Side-chain replacements in a nanobody against a Rhodanobacteraceae hydrolase

An arginine with two glutamates nearby marked the site on the target, a hydrolase from Rhodanobacteraceae, and beside this charged cluster lay a hydrophobic patch. The binder was a nanobody, numbered here sequentially along its chain. All structures and binding outcomes were computer predictions, and none was measured.

Target sequence: MLFRAIGLVGTPYRYGGNTPGGGFDCSGLVDYVYRTEAGVALPRTAQEIGALDAPRIRRDDLAPGDLVFFRGRGRRITHVGIYVGEGRFVHAPDTGGTVRLDELDGPYWRQHFLYGKRVLD

Starting binder: QVQLVESGGGLVQAGGSLRLSCVVSGSVSDDSIFGWYRQAPGKQRELVAAIIGSSNTEYVDSVKGRFTISKDNAKKTVYLQMNSLKPEDTADYFCNLLTAGRGGGQVWGQGTQVTVSS

Co-folded model of the target and the binder:
């Protein structure tokens, strides 16, 4: 799981993308990694993935491989990433960027964190 | 600014061993993620091994049990010990540092060529 996510760092962001060759949006990256590493198909949007019937994980209880969810200005989920341990996650951030590593303690991400989710047992 | 310089590549017979070195210049955090990537001719660059922090390591399936990534913080050097080499391991090998945040992403070395003859 983590190895695949780390290996995709640098892949361009593409709205609607879900492949290494075509680029990724946030949920496309997560879907690709979960599909290829665990054989798990996830819903298409960050909001749908966040609504799955799976345990919600508090920030302090995150384990590598868990999903992390963030809001925008409101309370709705707008973004998802893959937790890789030690307060860091991999994600496809937005147009003009690339898949990258960010810190949960970063100003934006700490302020916008909602919850984690553990889809894999 | 962080720079990575690889060495230790070369020509080796199948079944042989090589140790790659990646000397790190500049400041990096103890929780940095380093990796070794390889790129064979006509193929995409692939992550081979990663070390997270001081001792958490992961490998692509094709090298498990044969390759070992390690780090010497005193020498600021990341190693890839490659044992039981196969012709399919022939590639350019690149050291990589994964940095967090907007301006980071990845830092690459120049690469070192490994050729495994049958």
């Amino acid at each position: 799981m983590l190895f695949r996510a780390i290996g995709l760092v640098g892949t361009p962001y593409r709205y609607g993308g879900n492949t290494p060759g075509g680029g990724f949006d946030c949920s496309g990256l997560v879907d690709y990694v979960y599909r290829t590493e665990a054989g798990v198909a996830l819903p298409r949007t960050a909001q749908e993935i966040g609504a799955l019937d799976a345990p919600r994980i508090r920030r302090d209880d995150l384990a590598p491989g868990d999903l992390v969810f963030f809001r925008g200005r409101g309370r709705r989920i707008t973004h998802v990433g893959i937790y890789v341990g030690e307060g860091r996650f991999v994600h496809a951030p937005d147009t003009g960027g690339t898949v990258r590593l960010d810190e949960l303690d970063g100003p934006y991400w700490r302020q916008h964190f909602l919850y984690g989710k553990r889809v894999l047992d | 600014q962080v720079q990575l310089v690889e060495s230790g590549g070369g020509l080796v017979q199948a079944g042989g061993s090589l140790r790659l070195s990646c000397v790190v210049s500049g400041s990096v955090s103890d929780d940095s993620i380093f990796g070794w990537y390889r790129q064979a001719p006509g193929k995409q660059r692939e992550l081979v091994a990663a070390i997270i922090g001081s001792s958490n390591t992961e490998y692509v399936d094709s090298v498990k049990g044969r390759f070992t990534i390690s780090k010497d913080n005193a020498k600021k050097t990341v190693y890839l010990q490659m044992n039981s080499l196969k012709p399919e391991d022939t590639a350019d090998y690149f050291c990589n540092l994964l940095t967090a945040g907007r301006g980071g992403g990845q830092v690459w070395g120049q690469g070192t060529q490994v050729t495994v003859s049958s």

The target's Arg88 sat on a strand, where the binder's Asp31 hydrogen-bonded to it through the backbone, close to the like charges of target Glu86 and Glu103. The binder's framework residues Leu47 and Val60 covered the helix bearing target Phe3, while CDR3 lay against target Val9 and Leu101 to Glu103. Each variant was made from the running best and compared with it.

E58R/G101A left predicted binding about level. In CDR2, Arg58 rested on target Phe3 as glutamate had. In CDR3, Ala101 lost the glycine's backbone hydrogen bonds to target Leu101 and Asp102, while binder Ala100 gained contact with Asp102. The starting design stayed.

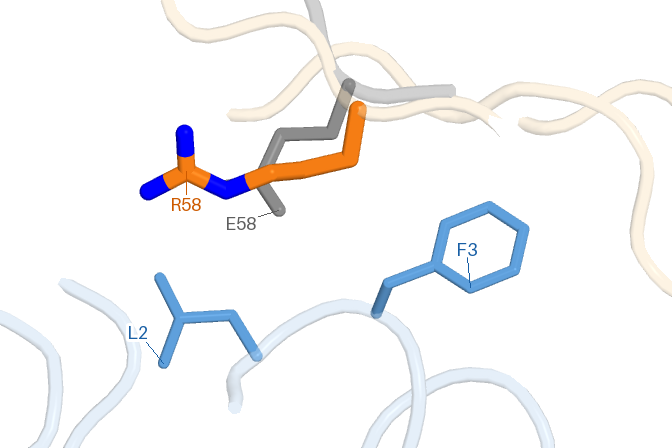
E58R beside target Leu2 and Phe3, with the old side chain gray, the new one orange and target residues blue. Only one of the repeated predictions is pictured each time, with dashes for its possible hydrogen bonds; the description keeps to bonds found in a majority of the models.

E58D/A100G was a poorer predicted binder and was dropped. Binder Glu58 had leaned on target Phe3, and Ala100 on target Leu101 and Glu103. Shortening both may have cost packing, but the variant could not be placed reliably enough to tell.

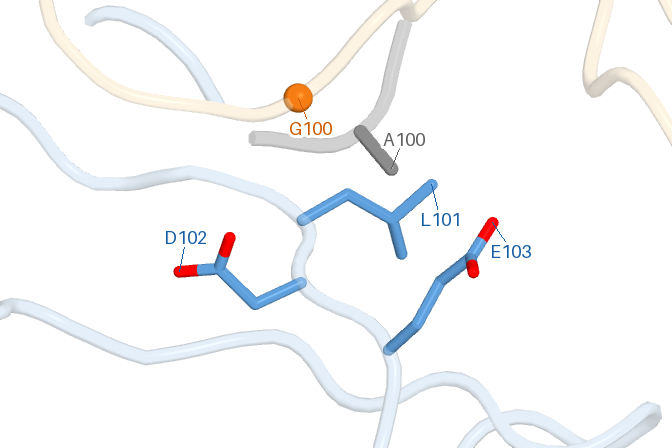
A100G with target Leu101, Asp102 and Glu103.

With G101R/R102I, both in CDR3, the prediction hardly moved, and neither replacement was kept. The glycine's backbone bonds and the arginine's faint contact with target Arg100 and Asp102 disappeared, and neither new residue held onto the target. Binder Gly104 instead formed a backbone bond with target Leu101, suggesting that the loop could compensate by shifting.

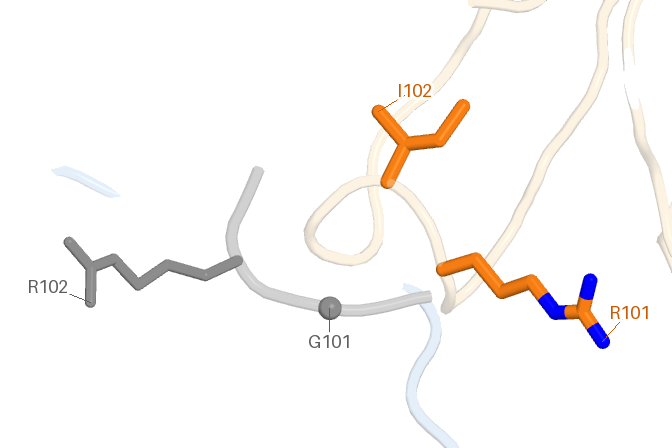
G101R/R102I, with the old binder laid onto the new pose and no target residue near enough to draw.

E58G came out ahead in the prediction and became the running best. Glycine only grazed target Phe3, where glutamate had packed, and binder Asp31 gained contact with target Glu86. Those contacts did not readily explain the gain, though removing a charged side chain from beside an aromatic ring may have let the binder settle more comfortably.

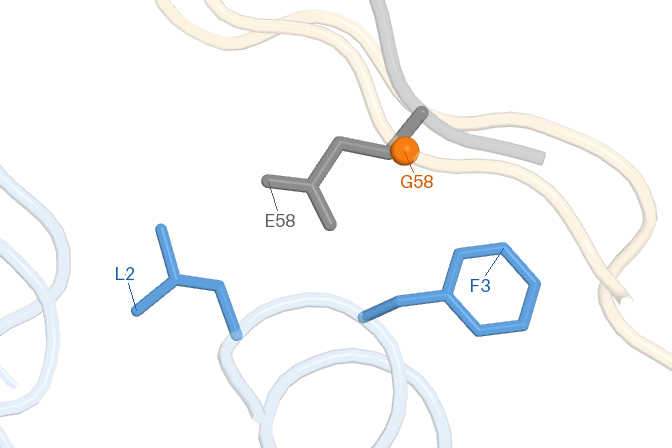
E58G near target Leu2 and Phe3.

L98R/Q106W made the modelled interaction much weaker and was discarded. Both original CDR3 residues had packed against target Val9, and the variant had no dependable pose. A charge and a bulky ring may have been too much for that small hydrophobic surface, but their effects could not be separated.

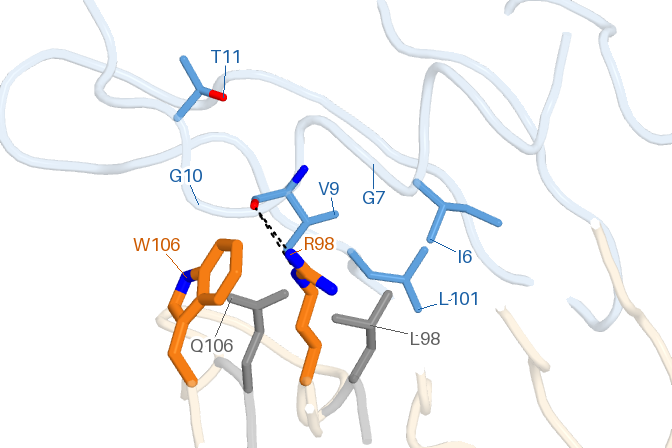
L98R/Q106W with target Ile6, Gly7, Val9, Gly10, Thr11 and Leu101.

S29Q/I33P, in CDR1, came out roughly even in the prediction. Binder position 29 made no lasting contact as either residue. Pro33 preserved the isoleucine's packing on target Leu101 and also touched Arg88, so a compact nonpolar ring seemed an adequate substitute. The running best was unchanged.

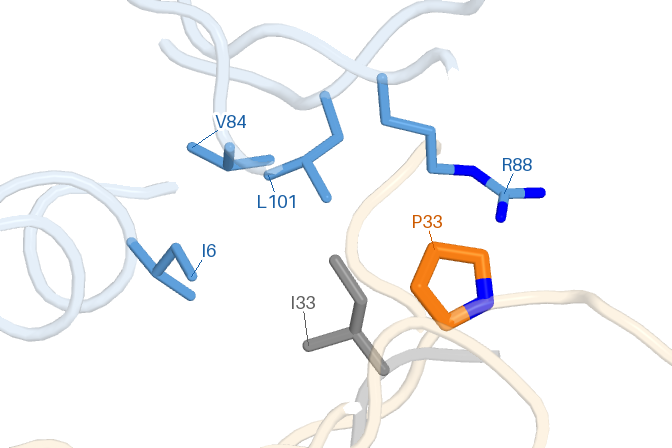
I33P with target Ile6, Val84, Arg88 and Leu101.

D31K/A100T was a far better predicted binder, and both replacements were carried forward. Binder Asp31 had held a negative charge near target Glu86. Lys31 removed that likely repulsion, hydrogen-bonded to the Glu86 backbone, kept the backbone bond to target Arg88 and packed along Arg88 and Glu103. Binder Thr100 retained the alanine's packing on target Leu101, Asp102 and Glu103 and added a hydrogen bond to Glu103.

CDR2 also engaged: Ala50 met target Phe3, and Ile52 and Ser54 made backbone hydrogen bonds to target Arg88 and Glu86, respectively. Binder Gly101 lost its bond to target Leu101. Both new side chains offered donors to an acidic surface, which plausibly helped, but neither was tested alone.

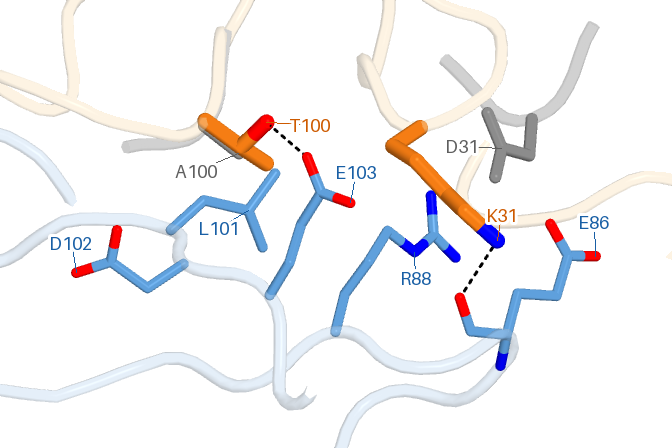
D31K/A100T with target Glu86, Arg88, Leu101, Asp102 and Glu103.

K31S/G58N fell far behind in the prediction and was not retained. Serine lacked the reach and charge that Lys31 had brought to target Glu86, Arg88 and Glu103, while asparagine put a polar side chain back beside target Phe3. Either could have mattered, and no trustworthy pose emerged to show which.

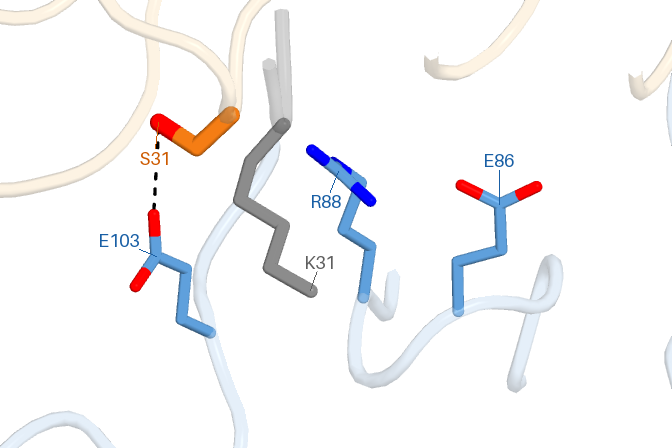
K31S with target Glu86, Arg88 and Glu103.

Under K31R/I33S the modelled interaction weakened sharply, so the running best stood. Binder Arg31 formed a salt bridge with target Glu103, but lost the bond to the Glu86 backbone and brought its charge close to target Arg88. Binder Ser33 scarcely reached Arg88 and Leu101, whereas isoleucine had packed on both and on target Ile6. Binder Ala50 and Ile52 also lost contacts. Repulsion and lost hydrophobic packing may together have outweighed the salt bridge.

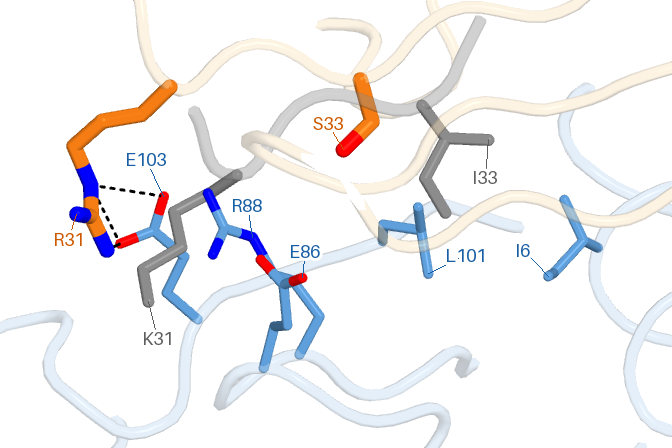
K31R/I33S with target Ile6, Glu86, Arg88, Leu101 and Glu103.

S54K made no real difference to predicted binding and was not adopted. This CDR2 residue kept its backbone hydrogen bond to target Glu86 but lost the serine's side-chain bond, and the lysine formed no salt bridge in return. The serine hydroxyl therefore appeared dispensable.

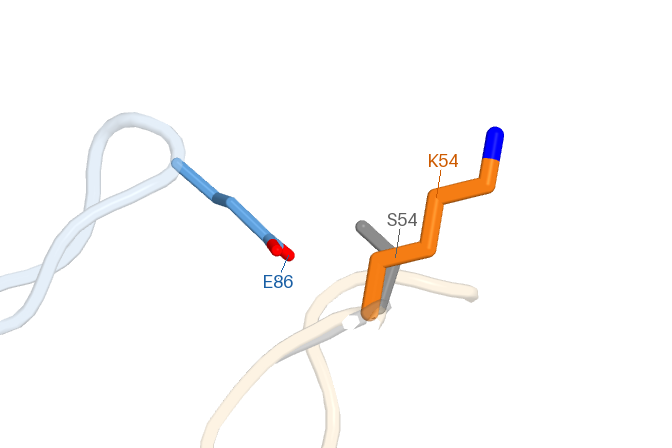
S54K beside target Glu86.

I52R/G58R was a much poorer predicted binder and was set aside. Binder Ile52 had packed on target Leu2 and Ile6, with its backbone bonded to Arg88, and Gly58 had only brushed target Phe3. No pose was convincing. Arg58 had been tolerated in an earlier background, which cast suspicion on a positive charge at binder position 52, between hydrophobic residues and an arginine, without proving the point.

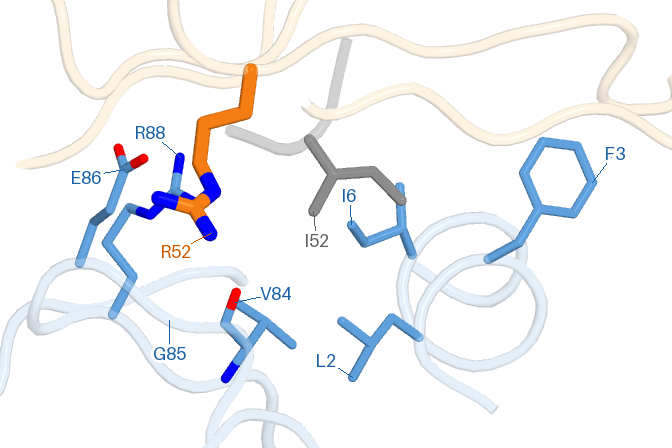
I52R laid onto the earlier design's pose, with target Leu2, Phe3, Ile6, Val84, Gly85, Glu86 and Arg88.

Y59F/L98I strengthened the modelled interaction and became the running best. In CDR2, position 59 barely reached target Phe3 with or without its hydroxyl. In CDR3, Ile98 kept the leucine's contact with target Val9 and added target Leu101. Branching nearer the backbone may have filled that hydrophobic space better, although the gain belonged to the pair.

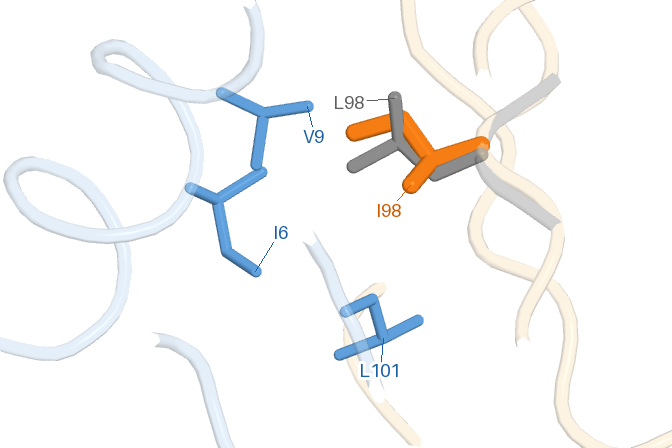
L98I with target Ile6, Val9 and Leu101.

G53Y came out far behind in the prediction and was rejected. The CDR2 glycine had made only glancing contact with target Glu86 and Arg88. Tyrosine packed on target Val84, Gly85 and Glu86 and hydrogen-bonded to the backbone of the first two. However, binder Lys31 lost its bond to the Glu86 backbone and its packing on Glu103, and binder Ile33 came away from Arg88. The ring seemed to win its contacts by displacing more useful ones.

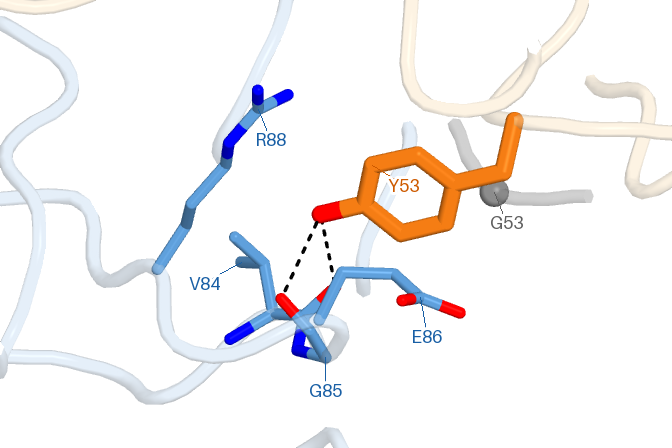
G53Y with target Val84, Gly85, Glu86 and Arg88.

G53A/G101P was a poorer predicted binder and went no further. Binder Ala53 now packed on target Glu86. Binder Pro101 packed on target Arg100 and Asp102 but lost the glycine's backbone bond to Asp102, consistent with proline having no amide hydrogen. Binder Thr100 also slipped off target Leu101. Crowding in CDR2, stiffening of CDR3 or both could have been responsible.

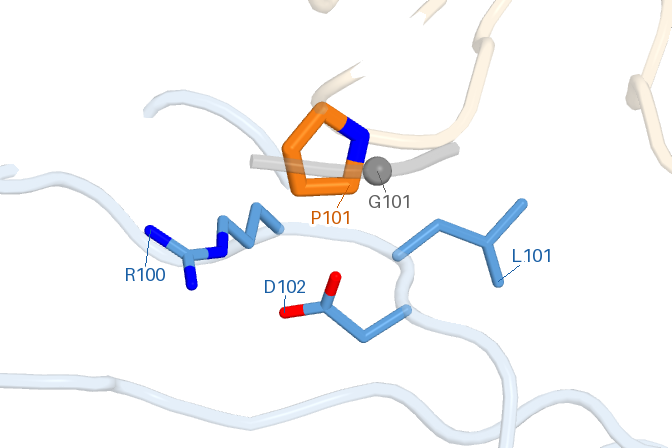
G101P with target Arg100, Leu101 and Asp102.

With I52F/G58L the modelled interaction became much weaker, and the running best held. Binder Phe52 packed on target Arg88 but gave up the isoleucine's backbone bond to it and its contact with target Leu2. Binder Leu58 filled the space by target Leu2 and Phe3, while Ala50 lost Phe3 and Ser54 lost its backbone bond to target Glu86. The added bulk apparently pushed CDR2 out of position.

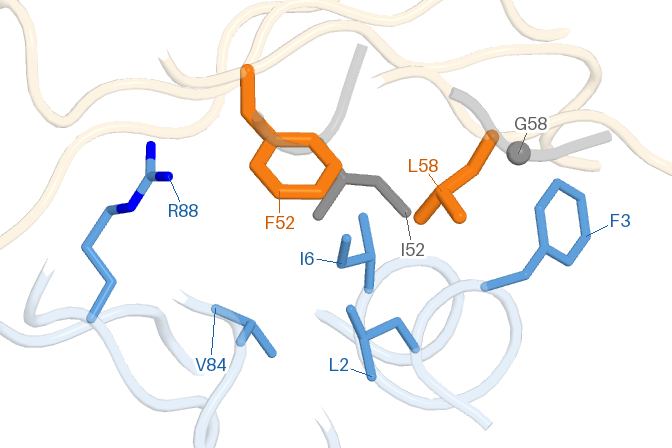
I52F/G58L with target Leu2, Phe3, Ile6, Val84 and Arg88.

I52P/S54R came out behind in the prediction and was not kept. Binder Pro52 retained the backbone bond to target Arg88 but packed on target Ile6 in place of Leu2. Binder Arg54 lost both of the serine's hydrogen bonds to target Glu86 and hardly touched it. As with lysine, a positive charge there yielded no salt bridge, and this time the backbone bond was gone too, which may have contributed.

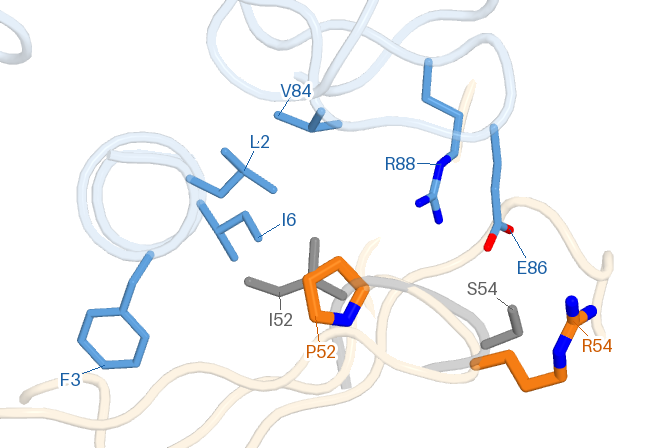
I52P/S54R with target Leu2, Phe3, Ile6, Val84, Glu86 and Arg88.

The best design overall carried D31K/E58G/Y59F/L98I/A100T. It was a far better predicted binder than the start, with a confidently modelled interface.

Final binder: QVQLVESGGGLVQAGGSLRLSCVVSGSVSDKSIFGWYRQAPGKQRELVAAIIGSSNTGFVDSVKGRFTISKDNAKKTVYLQMNSLKPEDTADYFCNLITTGRGGGQVWGQGTQVTVSS

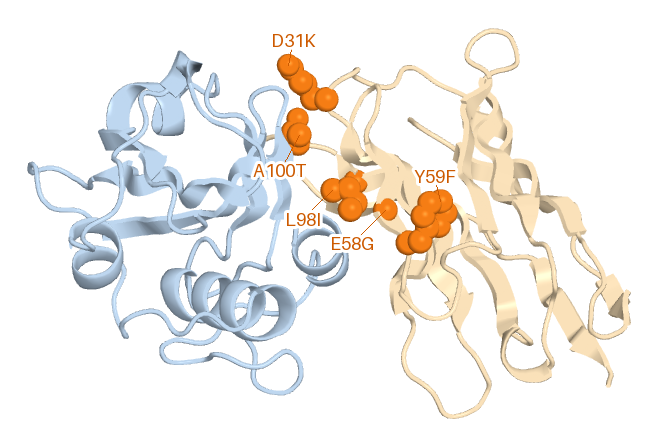
The whole final complex, with the target pale blue, the binder pale orange and side chains that differ from the start as orange spheres.

The predictions favored a binder that met the charged cluster with hydrogen bonds and the neighboring patch with modest nonpolar side chains. At target Glu86, Arg88 and Glu103, that meant the long, positive Lys31 and the small, polar Thr100, supported by backbone bonds from binder Ile52 and Ser54. On the hydrophobic side, binder Leu47, Ala50 and Val60 covered target Phe3, Ile52 met Leu2, Ile33 spanned Ile6, Arg88 and Leu101, and Ile98 joined Val9 to Leu101, with binder Gln106 also on Val9. Glycine was favored at binder positions 53 and 58, while 29, 54, 101 and 102 tolerated some changes.

The clearest thing to avoid was a large ring at binder position 53. Paired replacements also argued, less directly, against an acid, serine or arginine at binder position 31, serine at 33, bulk or charge at 52 and 98, and proline at 101. New contacts did not improve predicted binding when they came at the cost of the hydrogen bonds around target Glu86 and Arg88.